Mutating a nanobody against an alphaproteobacterial dihydroorotate dehydrogenase

The surface this nanobody covered was a patch where a beta strand runs beside two helical segments and their adjoining loops. It offered a mix of aromatic, aliphatic and polar side chains, and it belonged to a dihydroorotate dehydrogenase from Alphaproteobacteria (the sequence may be just one domain of the protein).

Target sequence: MKNTIYKILRETEWKNFQSENIFTGSVHDKRDGFIHMSANTQLMGTLDKHYVDIKTIILAQFDAKLLQGVKWEISRGGEKFPHIYGTLTASALKQYWTLEAGENSRFTLPKNI

Starting nanobody: QVQLQESGGGLVQAGGSLRLSCAASEHVQNIMFMGWFRQAPGKEREFVAAINWFSGTTYYADSVKGRFTISRDNAKRTQYLQMSSLKPEDTAVYYCAASTINEGATDESSYDYWGQGTQVTVSS

Computed backbone of the complex, before any changes:
């Protein structure tokens, strides 16, 4: 099984990550005390719920084995999500995509993720 | 249309230096590695050097360690290969390459984009 987990980033968050090589969390992540991540099957739900009216996002794929502090925890919806008690490092970044919202304001995920 | 543009190749005496550059157009998206491969006449193309576009981690073939230095300038979307102490066996066409996945930095098959190549000739 692949141990890949994903972070959806806004353009400004992505630019900071590129320049710092470390991501310490969004405003929401910092409020909660951990970085919110997604499995591939959880991405569309996260986009539809939290990224309404956002035109551009960056989908970043990480190797969970190269991250510290990965914990799969139950969220309020009863499903386990990957949470990072720590930071995302550039060395753990496997691949990324810049995604634009379509005509229906919905994103299309890359194939084979 | 050219997505990776090499420059800086040419003829140099043994012991000399050259600096190769490769600029990536805006259409080359999602770069994870940039690298250099080379192909001498009658030989298979071989890995030379690579750099992780974000972390700056570098990889070198054993034959060039200590003589070649790879670097990048993210703002200019350009990588550089500083070649020093050049030897006749460094004579080859040098190809710029870019990969969208952070895996297999030394593997030719991991690279999705390729330049046209620039000739480096080292005379005795």
């Amino acid at each position: 099984m692949k141990n890949t987990i994903y972070k959806i980033l806004r353009e400004t968050e992505w630019k900071n990550f590129q320049s710092e090589n470390i991501f310490t969390g969004s405003v929401h992540d910092k409020r909660d005390g951990f970085i919110h991540m997604s499995a591939n099957t959880q991405l569309m739900g996260t986009l539809d719920k939290h990224y309404v009216d956002i035109k551009t996002i960056i989908l970043a794929q990480f190797d969970a084995k190269l991250l510290q502090g990965v914990k799969w925890e139950i969220s309020r919806g009863g499903e386990k999500f990957p949470h990072i008690y720590g930071t995302l490092t550039a060395s753990a970044l496997k691949q990324y995509w810049t995604l634009e919202a379509g005509e229906n304001s919905r994103f299309t995920l890359p194939k084979n993720i | 249309q050219v997505q990776l543009q090499e420059s800086g190749g040419g003829l140099v005496q043994a012991g000399g230096s050259l600096r190769l550059s490769c600029a990536a157009s805006e259409h080359v998206q999602n770069i994870m590695f940039m690298g250099w491969f080379r192909q001498a006449p009658g030989k298979e193309r071989e890995f030379v050097a690579a750099i992780n576009w974000f972390s700056g981690t570098t990889y070198y073939a054993d034959s060039v360690k200590g003589r070649f230095t790879i670097s990048r300038d993210n703002a200019k979307r350009t990588q550089y290969l500083q070649m020093s102490s050049l030897k006749p066996e460094d004579t080859a066409v040098y190809y710029c390459a870019a990969s969208t996945i952070n895996e297999g930095a030394t593997d030719e098959s991991s690279y999705d984009y390729w330049g046209q190549g620039t000739q480096v000739t080292v005379s005795s």

However plausible they look, all the structures and binding effects here were computed, not measured. Residues are numbered sequentially along each chain, with no antibody scheme. Every mutation was in the nanobody, and each mutant was built on and compared with the baseline, meaning the best design up to that point.

The first mutant was Thr106Ser, at a CDR3 threonine with no consistent target contact. Predicted binding was unchanged. The serine made no lasting contact either, so the missing methyl group probably mattered little. A backbone hydrogen bond appeared between nanobody Thr100 and target Gln95, but the starting design remained the baseline.

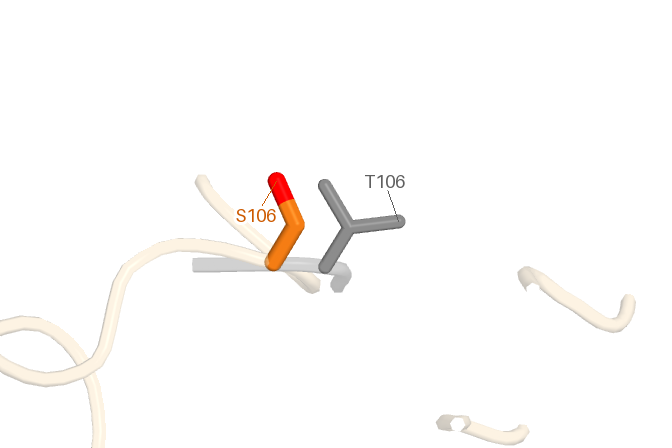
Thr106Ser is shown with the old side chain in gray and the new in orange; target residues, blue in these close-ups, are too distant to appear here. Here and below, any dashes link polar atoms that lie close in one sampled model; only those that persist from model to model count as bonds in the text.

Asn102Asp changed a CDR3 residue that lay against target Lys94, shared a backbone-to-backbone hydrogen bond with it, and hydrogen-bonded to the backbone of target Leu93. The calculation had no real preference, and Asn102 stayed. Aspartate kept the Lys94 interactions but lost the bond to Leu93. Either that bond was dispensable, or a negative charge near the lysine made up for it.

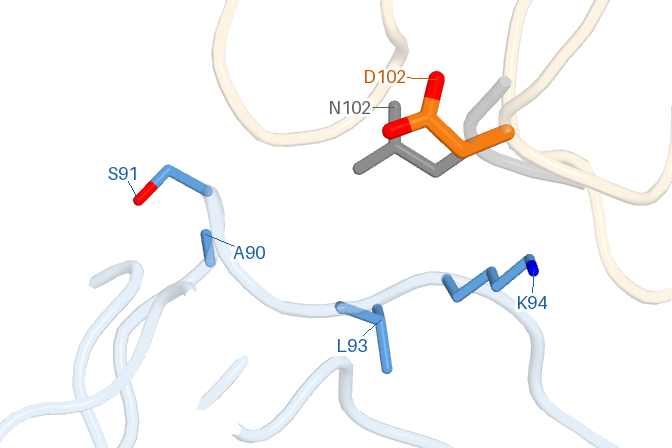
Asn102Asp is shown with target Ala90, Ser91, Leu93 and Lys94.

In CDR1, Ile31Trp replaced a residue whose backbone hydrogen-bonded to target Tyr96. Predicted binding was stronger, and this mutant became the baseline. The tryptophan only grazed Tyr96, while nanobody Phe54 gained a backbone hydrogen bond to target Gln18. With so little direct contact, the benefit may have come from a shift in how the loops sat.

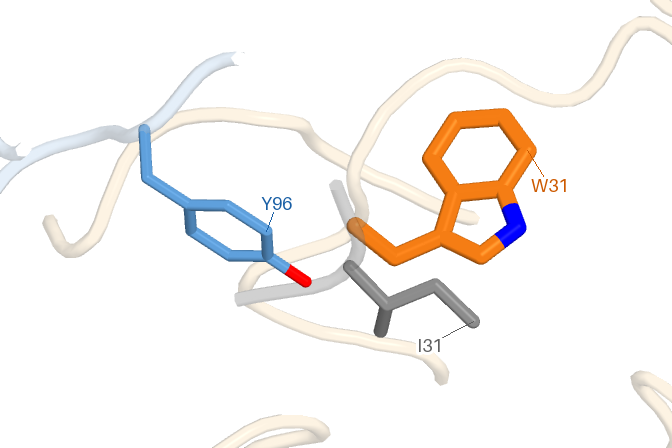
Ile31Trp is shown beside target Tyr96.

Next door, Asn30Phe altered an asparagine that rested against target Tyr96 and hydrogen-bonded to its backbone. This mutant was predicted to bind far more weakly. Phenylalanine still leaned on Tyr96 and made a hydrogen bond through its own main chain, but the side-chain bond was gone. A ring probably could not replace a small amide paired with the target's strand.

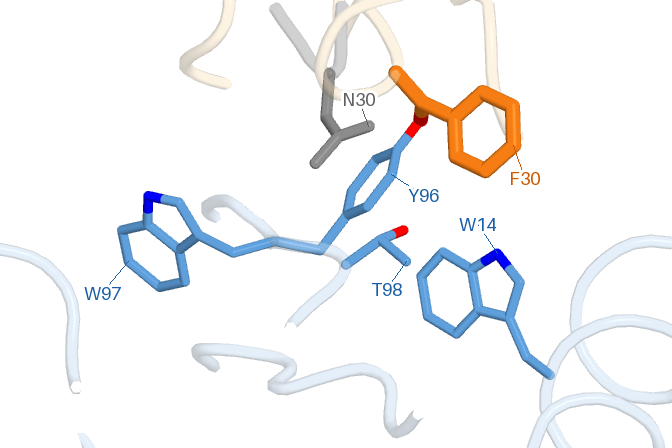
Asn30Phe is shown among target Trp14, Tyr96, Trp97 and Thr98.

Trp53Asp/Ser110Gly changed a CDR2 tryptophan that brushed target Gln18 and a CDR3 serine with no stable contact. The pair improved predicted binding and was carried forward with Trp31. Asp53 touched Gln18 just as lightly, and Gly110 stayed out of the interface. The contacts did not explain the gain, and neither mutation could be credited alone.

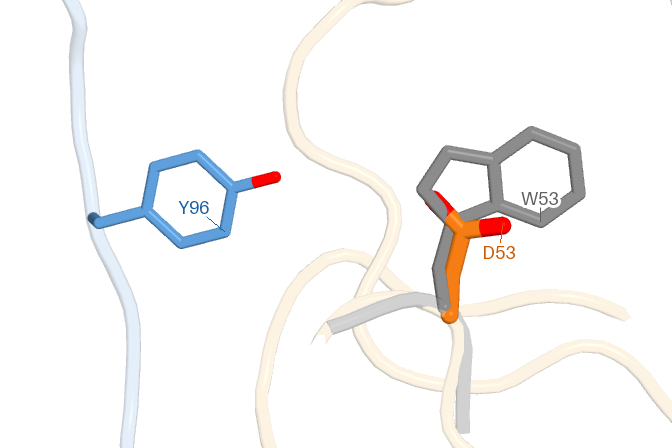
Trp53Asp is shown with target Tyr96.

Phe54Asn removed a CDR2 ring nestled among target Trp14, Phe17, Gln18, Ala90 and Leu93, at a residue whose backbone also hydrogen-bonded to Gln18. The calculation strongly disfavored it. The nanobody could no longer be placed reliably on the target. The likely reason was that a small polar amide could not fill this largely hydrophobic pocket.

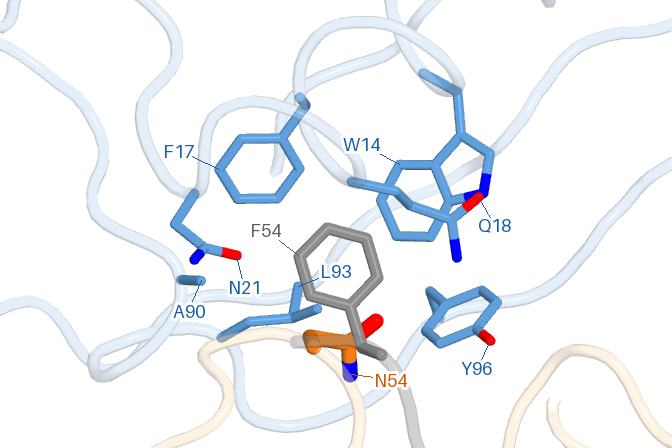
Phe54Asn is shown with target residues including Trp14, Phe17, Gln18, Ala90 and Leu93.

Met32Tyr exchanged a CDR1 methionine lying across target Leu93, Gln95 and Tyr96. It was a poorer predicted binder. Tyrosine contacted Leu93, Lys94 and Tyr96 and hydrogen-bonded to the Leu93 backbone, but its neighbors rearranged. Nanobody Gln29 and Asn30 lost their bonds to Tyr96, and Ile101 left target Lys94. New contacts, including a bond from Asn30 to the backbone of target Thr98, apparently did not make up for accommodating a rigid ring.

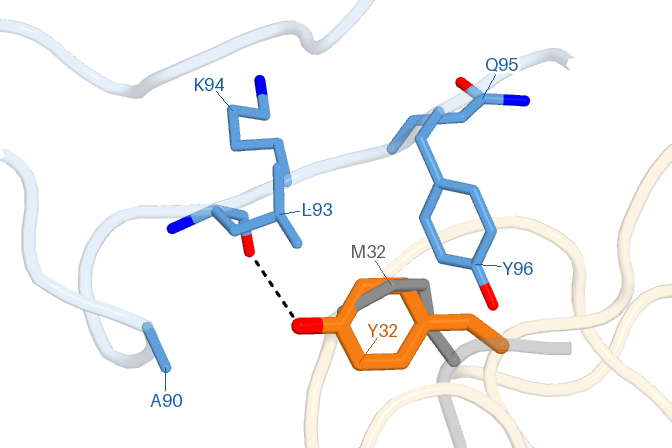
Met32Tyr is shown against target Ala90, Leu93, Lys94, Gln95 and Tyr96.

Ser55Gly trimmed a CDR2 serine that only skimmed target Asn21 and Ala90. Predicted binding was much weaker. Glycine kept a faint contact with Asn21, while nanobody Met32 lost target Gln95 and Ile101 lost target Lys94. Glycine's flexibility may have loosened the loop that presented Phe54.

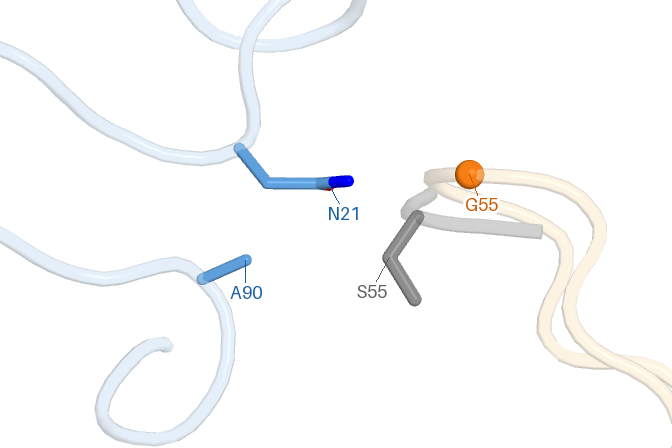
Ser55Gly is shown near target Asn21 and Ala90.

Met32Ile returned to the methionine spanning target Leu93, Gln95 and Tyr96. Predicted binding was essentially unchanged, so the baseline kept Met32. Isoleucine held on to Leu93 and Tyr96 but not Gln95, and nanobody Ser55 gained a backbone hydrogen bond to target Asn21. An aliphatic side chain of moderate size seemed sufficient here.

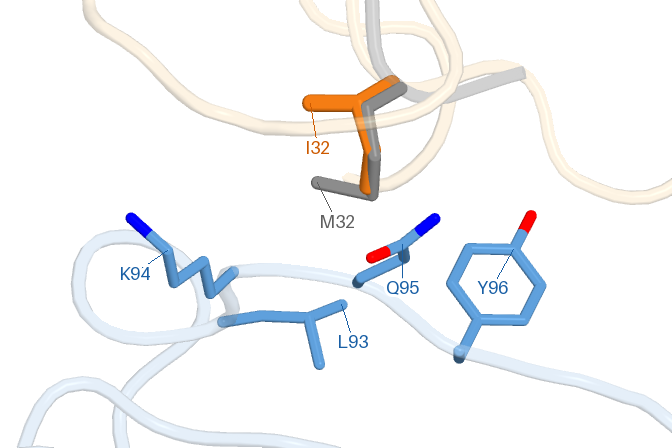
Met32Ile is shown along target Leu93, Lys94, Gln95 and Tyr96.

Asn30Leu put a similarly sized hydrocarbon in place of the amide that touched target Tyr96 and bonded to its backbone. The result was a far poorer predicted binder. Leucine scarcely reached Tyr96, and nanobody Met32 and Ile101 both lost target Gln95, although Thr100 gained a hydrogen bond to it. Together with Asn30Phe, this suggested that the position needed side-chain hydrogen bonding.

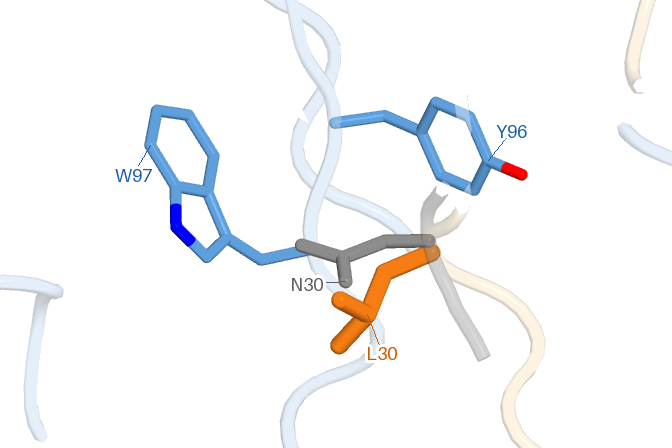
Asn30Leu is shown beside target Tyr96 and Trp97.

Asn102Thr revisited the asparagine that bonded to the backbones of target Leu93 and Lys94 and lay against the lysine. Predicted binding was sharply reduced. Threonine kept the Lys94 interactions and lost the Leu93 bond, just as aspartate had without penalty on an earlier baseline. The lost bond alone was therefore a poor explanation. Perhaps threonine's beta branch fitted badly, whereas aspartate preserved the shape and added a helpful charge.

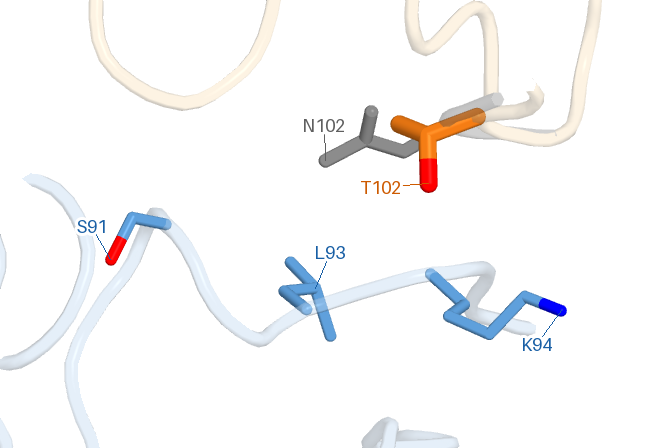
Asn102Thr is shown with target Ser91, Leu93 and Lys94.

Asp53Glu lengthened the acidic side chain in glancing contact with target Gln18. It was neither favored nor disfavored by the calculation, and Asp53 stayed. Glutamate made the same marginal contact, and nanobody Ser55 gained a backbone bond to target Asn21. This peripheral position seemed to have room for either acid.

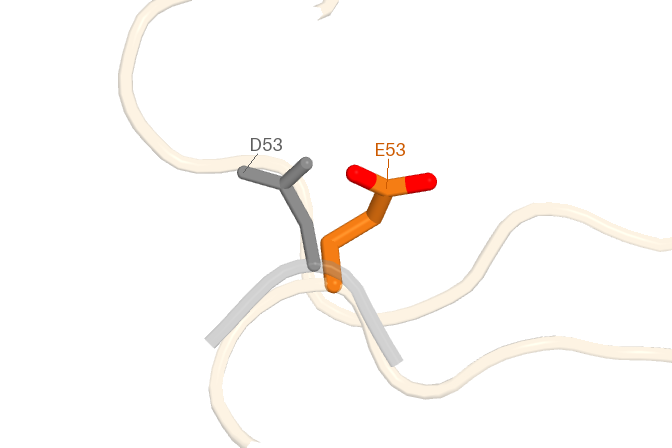
Asp53Glu is shown with no target residue near enough to draw.

Met32Phe/Phe54Leu changed both the methionine over target Leu93, Gln95 and Tyr96 and the ring in the pocket by target Trp14 and Phe17. The double mutant was predicted to bind much more weakly. No trustworthy binding geometry emerged. Leucine may have underfilled the pocket while phenylalanine crowded the strand, but their effects could not be separated.

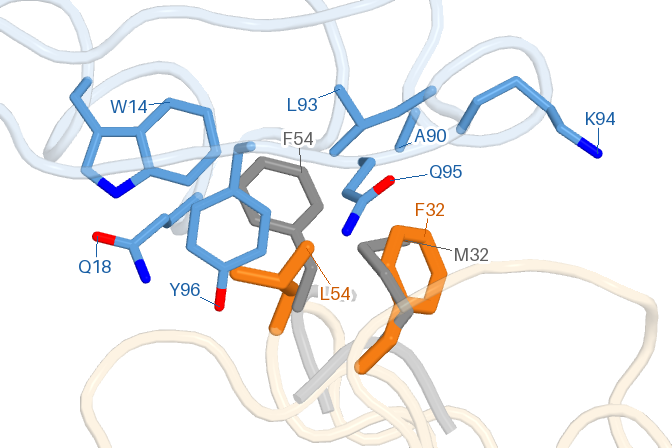
Met32Phe/Phe54Leu is shown with target Trp14, Gln18, Ala90 and Leu93 through Tyr96.

Asp53His/Ile101Trp replaced the aspartate at the fringe of target Gln18 and a CDR3 isoleucine resting on target Lys94 and Gln95. Predicted binding was reduced. Histidine lightly touched target Gln18 and Tyr96, and tryptophan kept Gln95 but lost Lys94. A poor fit of the larger ring, loss of the negative charge, or both could have been responsible.

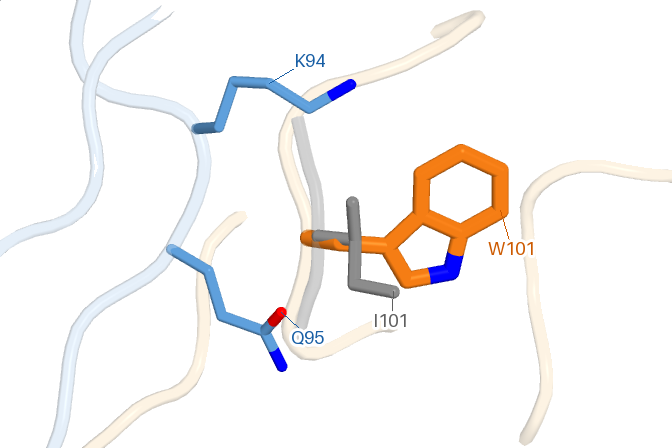
Ile101Trp is shown next to target Lys94 and Gln95.

Phe54Lys substituted a flexible, charged side chain for the ring surrounded by target Trp14, Phe17, Gln18, Ala90 and Leu93. Predicted binding was far weaker. The modelled complex was too uncertain to read contacts from, but burying a charge among mostly nonpolar residues was likely to be costly.

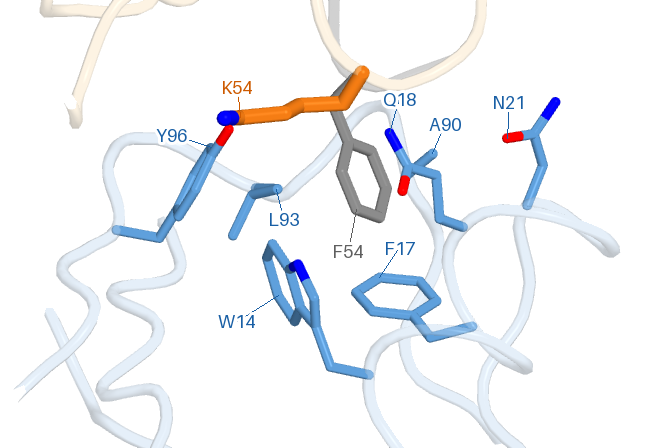
Phe54Lys is overlaid on the earlier design's pose, with target residues including Trp14, Phe17, Gln18 and Leu93.

Phe54Tyr added just a hydroxyl to the ring in that same pocket. The calculation heavily disfavored it, and again gave no dependable placement. Aromatic character alone was apparently not enough, and the pocket may have lacked either room or a hydrogen-bond partner for the hydroxyl.

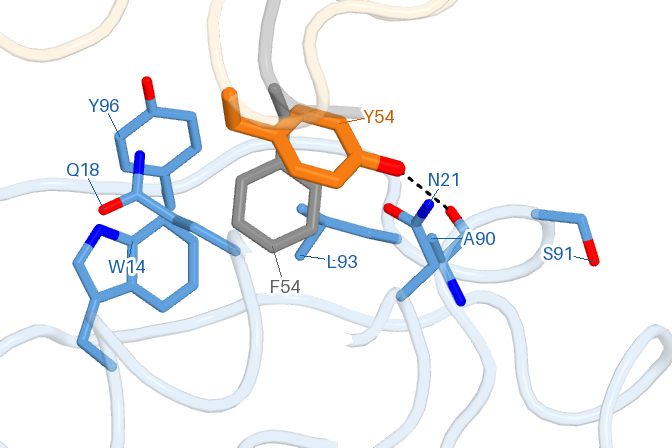
Phe54Tyr is shown with target residues including Trp14, Gln18, Ala90, Ser91 and Leu93.

Asn30Met/Ser55His altered the asparagine bonded to the backbone of target Tyr96 and the serine lightly touching target Asn21 and Ala90. This was a much poorer predicted binder. Histidine settled against Asn21, but methionine hardly met Tyr96. Nanobody Gln29, Met32 and Ile101 lost contacts along the strand, while Trp31 and Thr100 gained hydrogen bonds. The result fitted the other Asn30 replacements, though His55 may have contributed.

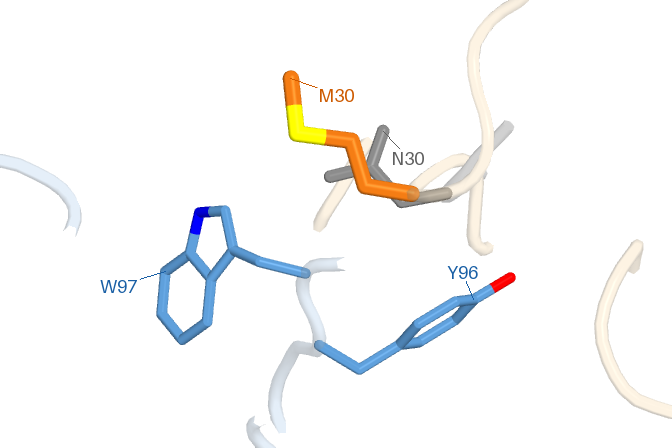
Asn30Met is shown near target Tyr96 and Trp97.

Phe54Leu/Asn102His changed the pocket-filling ring along with the asparagine bonded to target Leu93 and Lys94. Predicted binding was greatly reduced, and no credible complex was obtained. Losing Phe54 could have been enough, judging by the single mutants there, so this said little about histidine at position 102.

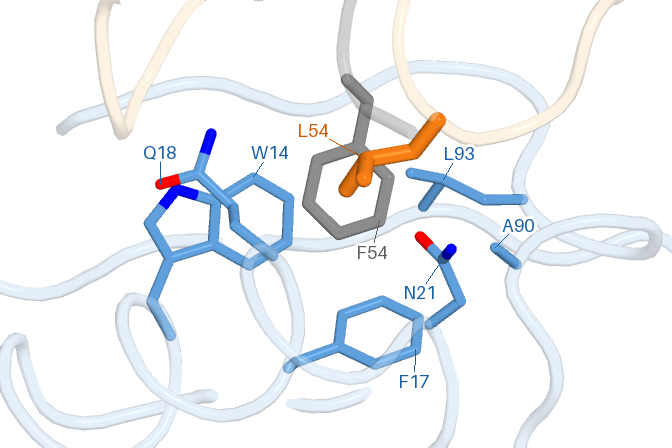
Phe54Leu is shown among target Trp14, Phe17, Gln18, Asn21, Ala90 and Leu93.

Phe33Leu changed a CDR1 residue that had no persistent contact with the target. The mutant was predicted to bind more tightly and became the baseline. Leucine also stayed out of the interface, but nanobody Ser55 gained a backbone hydrogen bond to target Asn21, and Thr100 bonded to target Gln95 as Met32 lost touch with it. The effect was probably indirect, perhaps through repacking beneath the loops, since those bonds had also appeared in mutants that brought no gain.

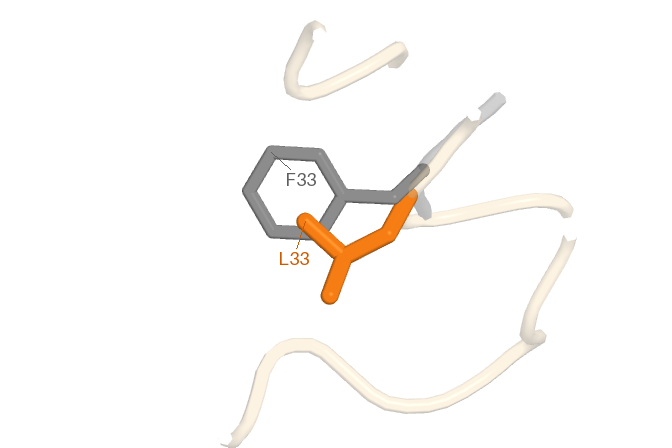
Phe33Leu is shown with no target residue within drawing distance.

The best design overall was Ile31Trp/Phe33Leu/Trp53Asp/Ser110Gly, and its predicted binding was far stronger than that of the starting nanobody.

Final sequence: QVQLQESGGGLVQAGGSLRLSCAASEHVQNWMLMGWFRQAPGKEREFVAAINDFSGTTYYADSVKGRFTISRDNAKRTQYLQMSSLKPEDTAVYYCAASTINEGATDESGYDYWGQGTQVTVSS

Its interface was modelled with confidence. In CDR1, Gln29 and Asn30 hydrogen-bonded to target Tyr96, and Met32 covered target Leu93, Lys94 and Tyr96. In CDR2, Phe54 filled the pocket and the Ser55 backbone bonded to target Asn21. In CDR3, Thr100, Ile101 and Asn102 held the target from Leu93 to Gln95, and Glu103 formed a salt bridge with target Lys94.

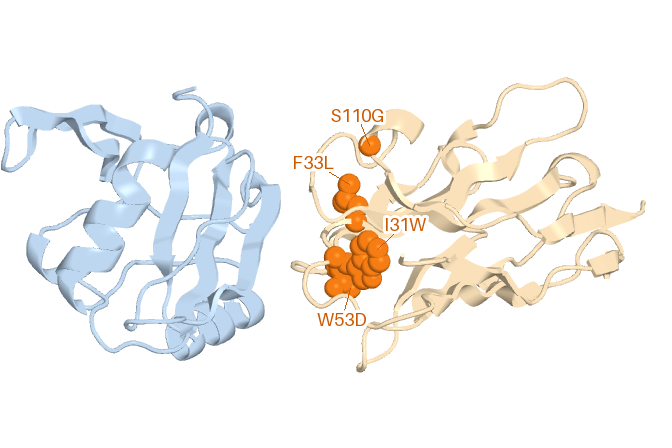
The whole final complex is shown with the target in pale blue, the nanobody in pale orange and side chains that differ from the start as orange spheres.

For a binder to this surface, the predictions favored phenylalanine at position 54, in the pocket lined by target Trp14, Phe17, Gln18, Ala90 and Leu93, together with hydrogen bonds along the neighboring strand. That meant asparagine at binder position 30 and asparagine at 102, where aspartate was tolerated in the starting design. They also favored a medium-sized aliphatic residue, methionine or isoleucine, at 32 and serine at 55. Polar or charged replacements at 54, even tyrosine, were disfavored, as were hydrophobic residues at 30, tyrosine at 32, glycine at 55, threonine at 102 and the His53/Trp101 pair. The predicted gains came from leaving the main contact residues alone and changing positions with little or no side-chain contact of their own: tryptophan at 31, leucine at 33, and aspartate at 53 together with glycine at 110.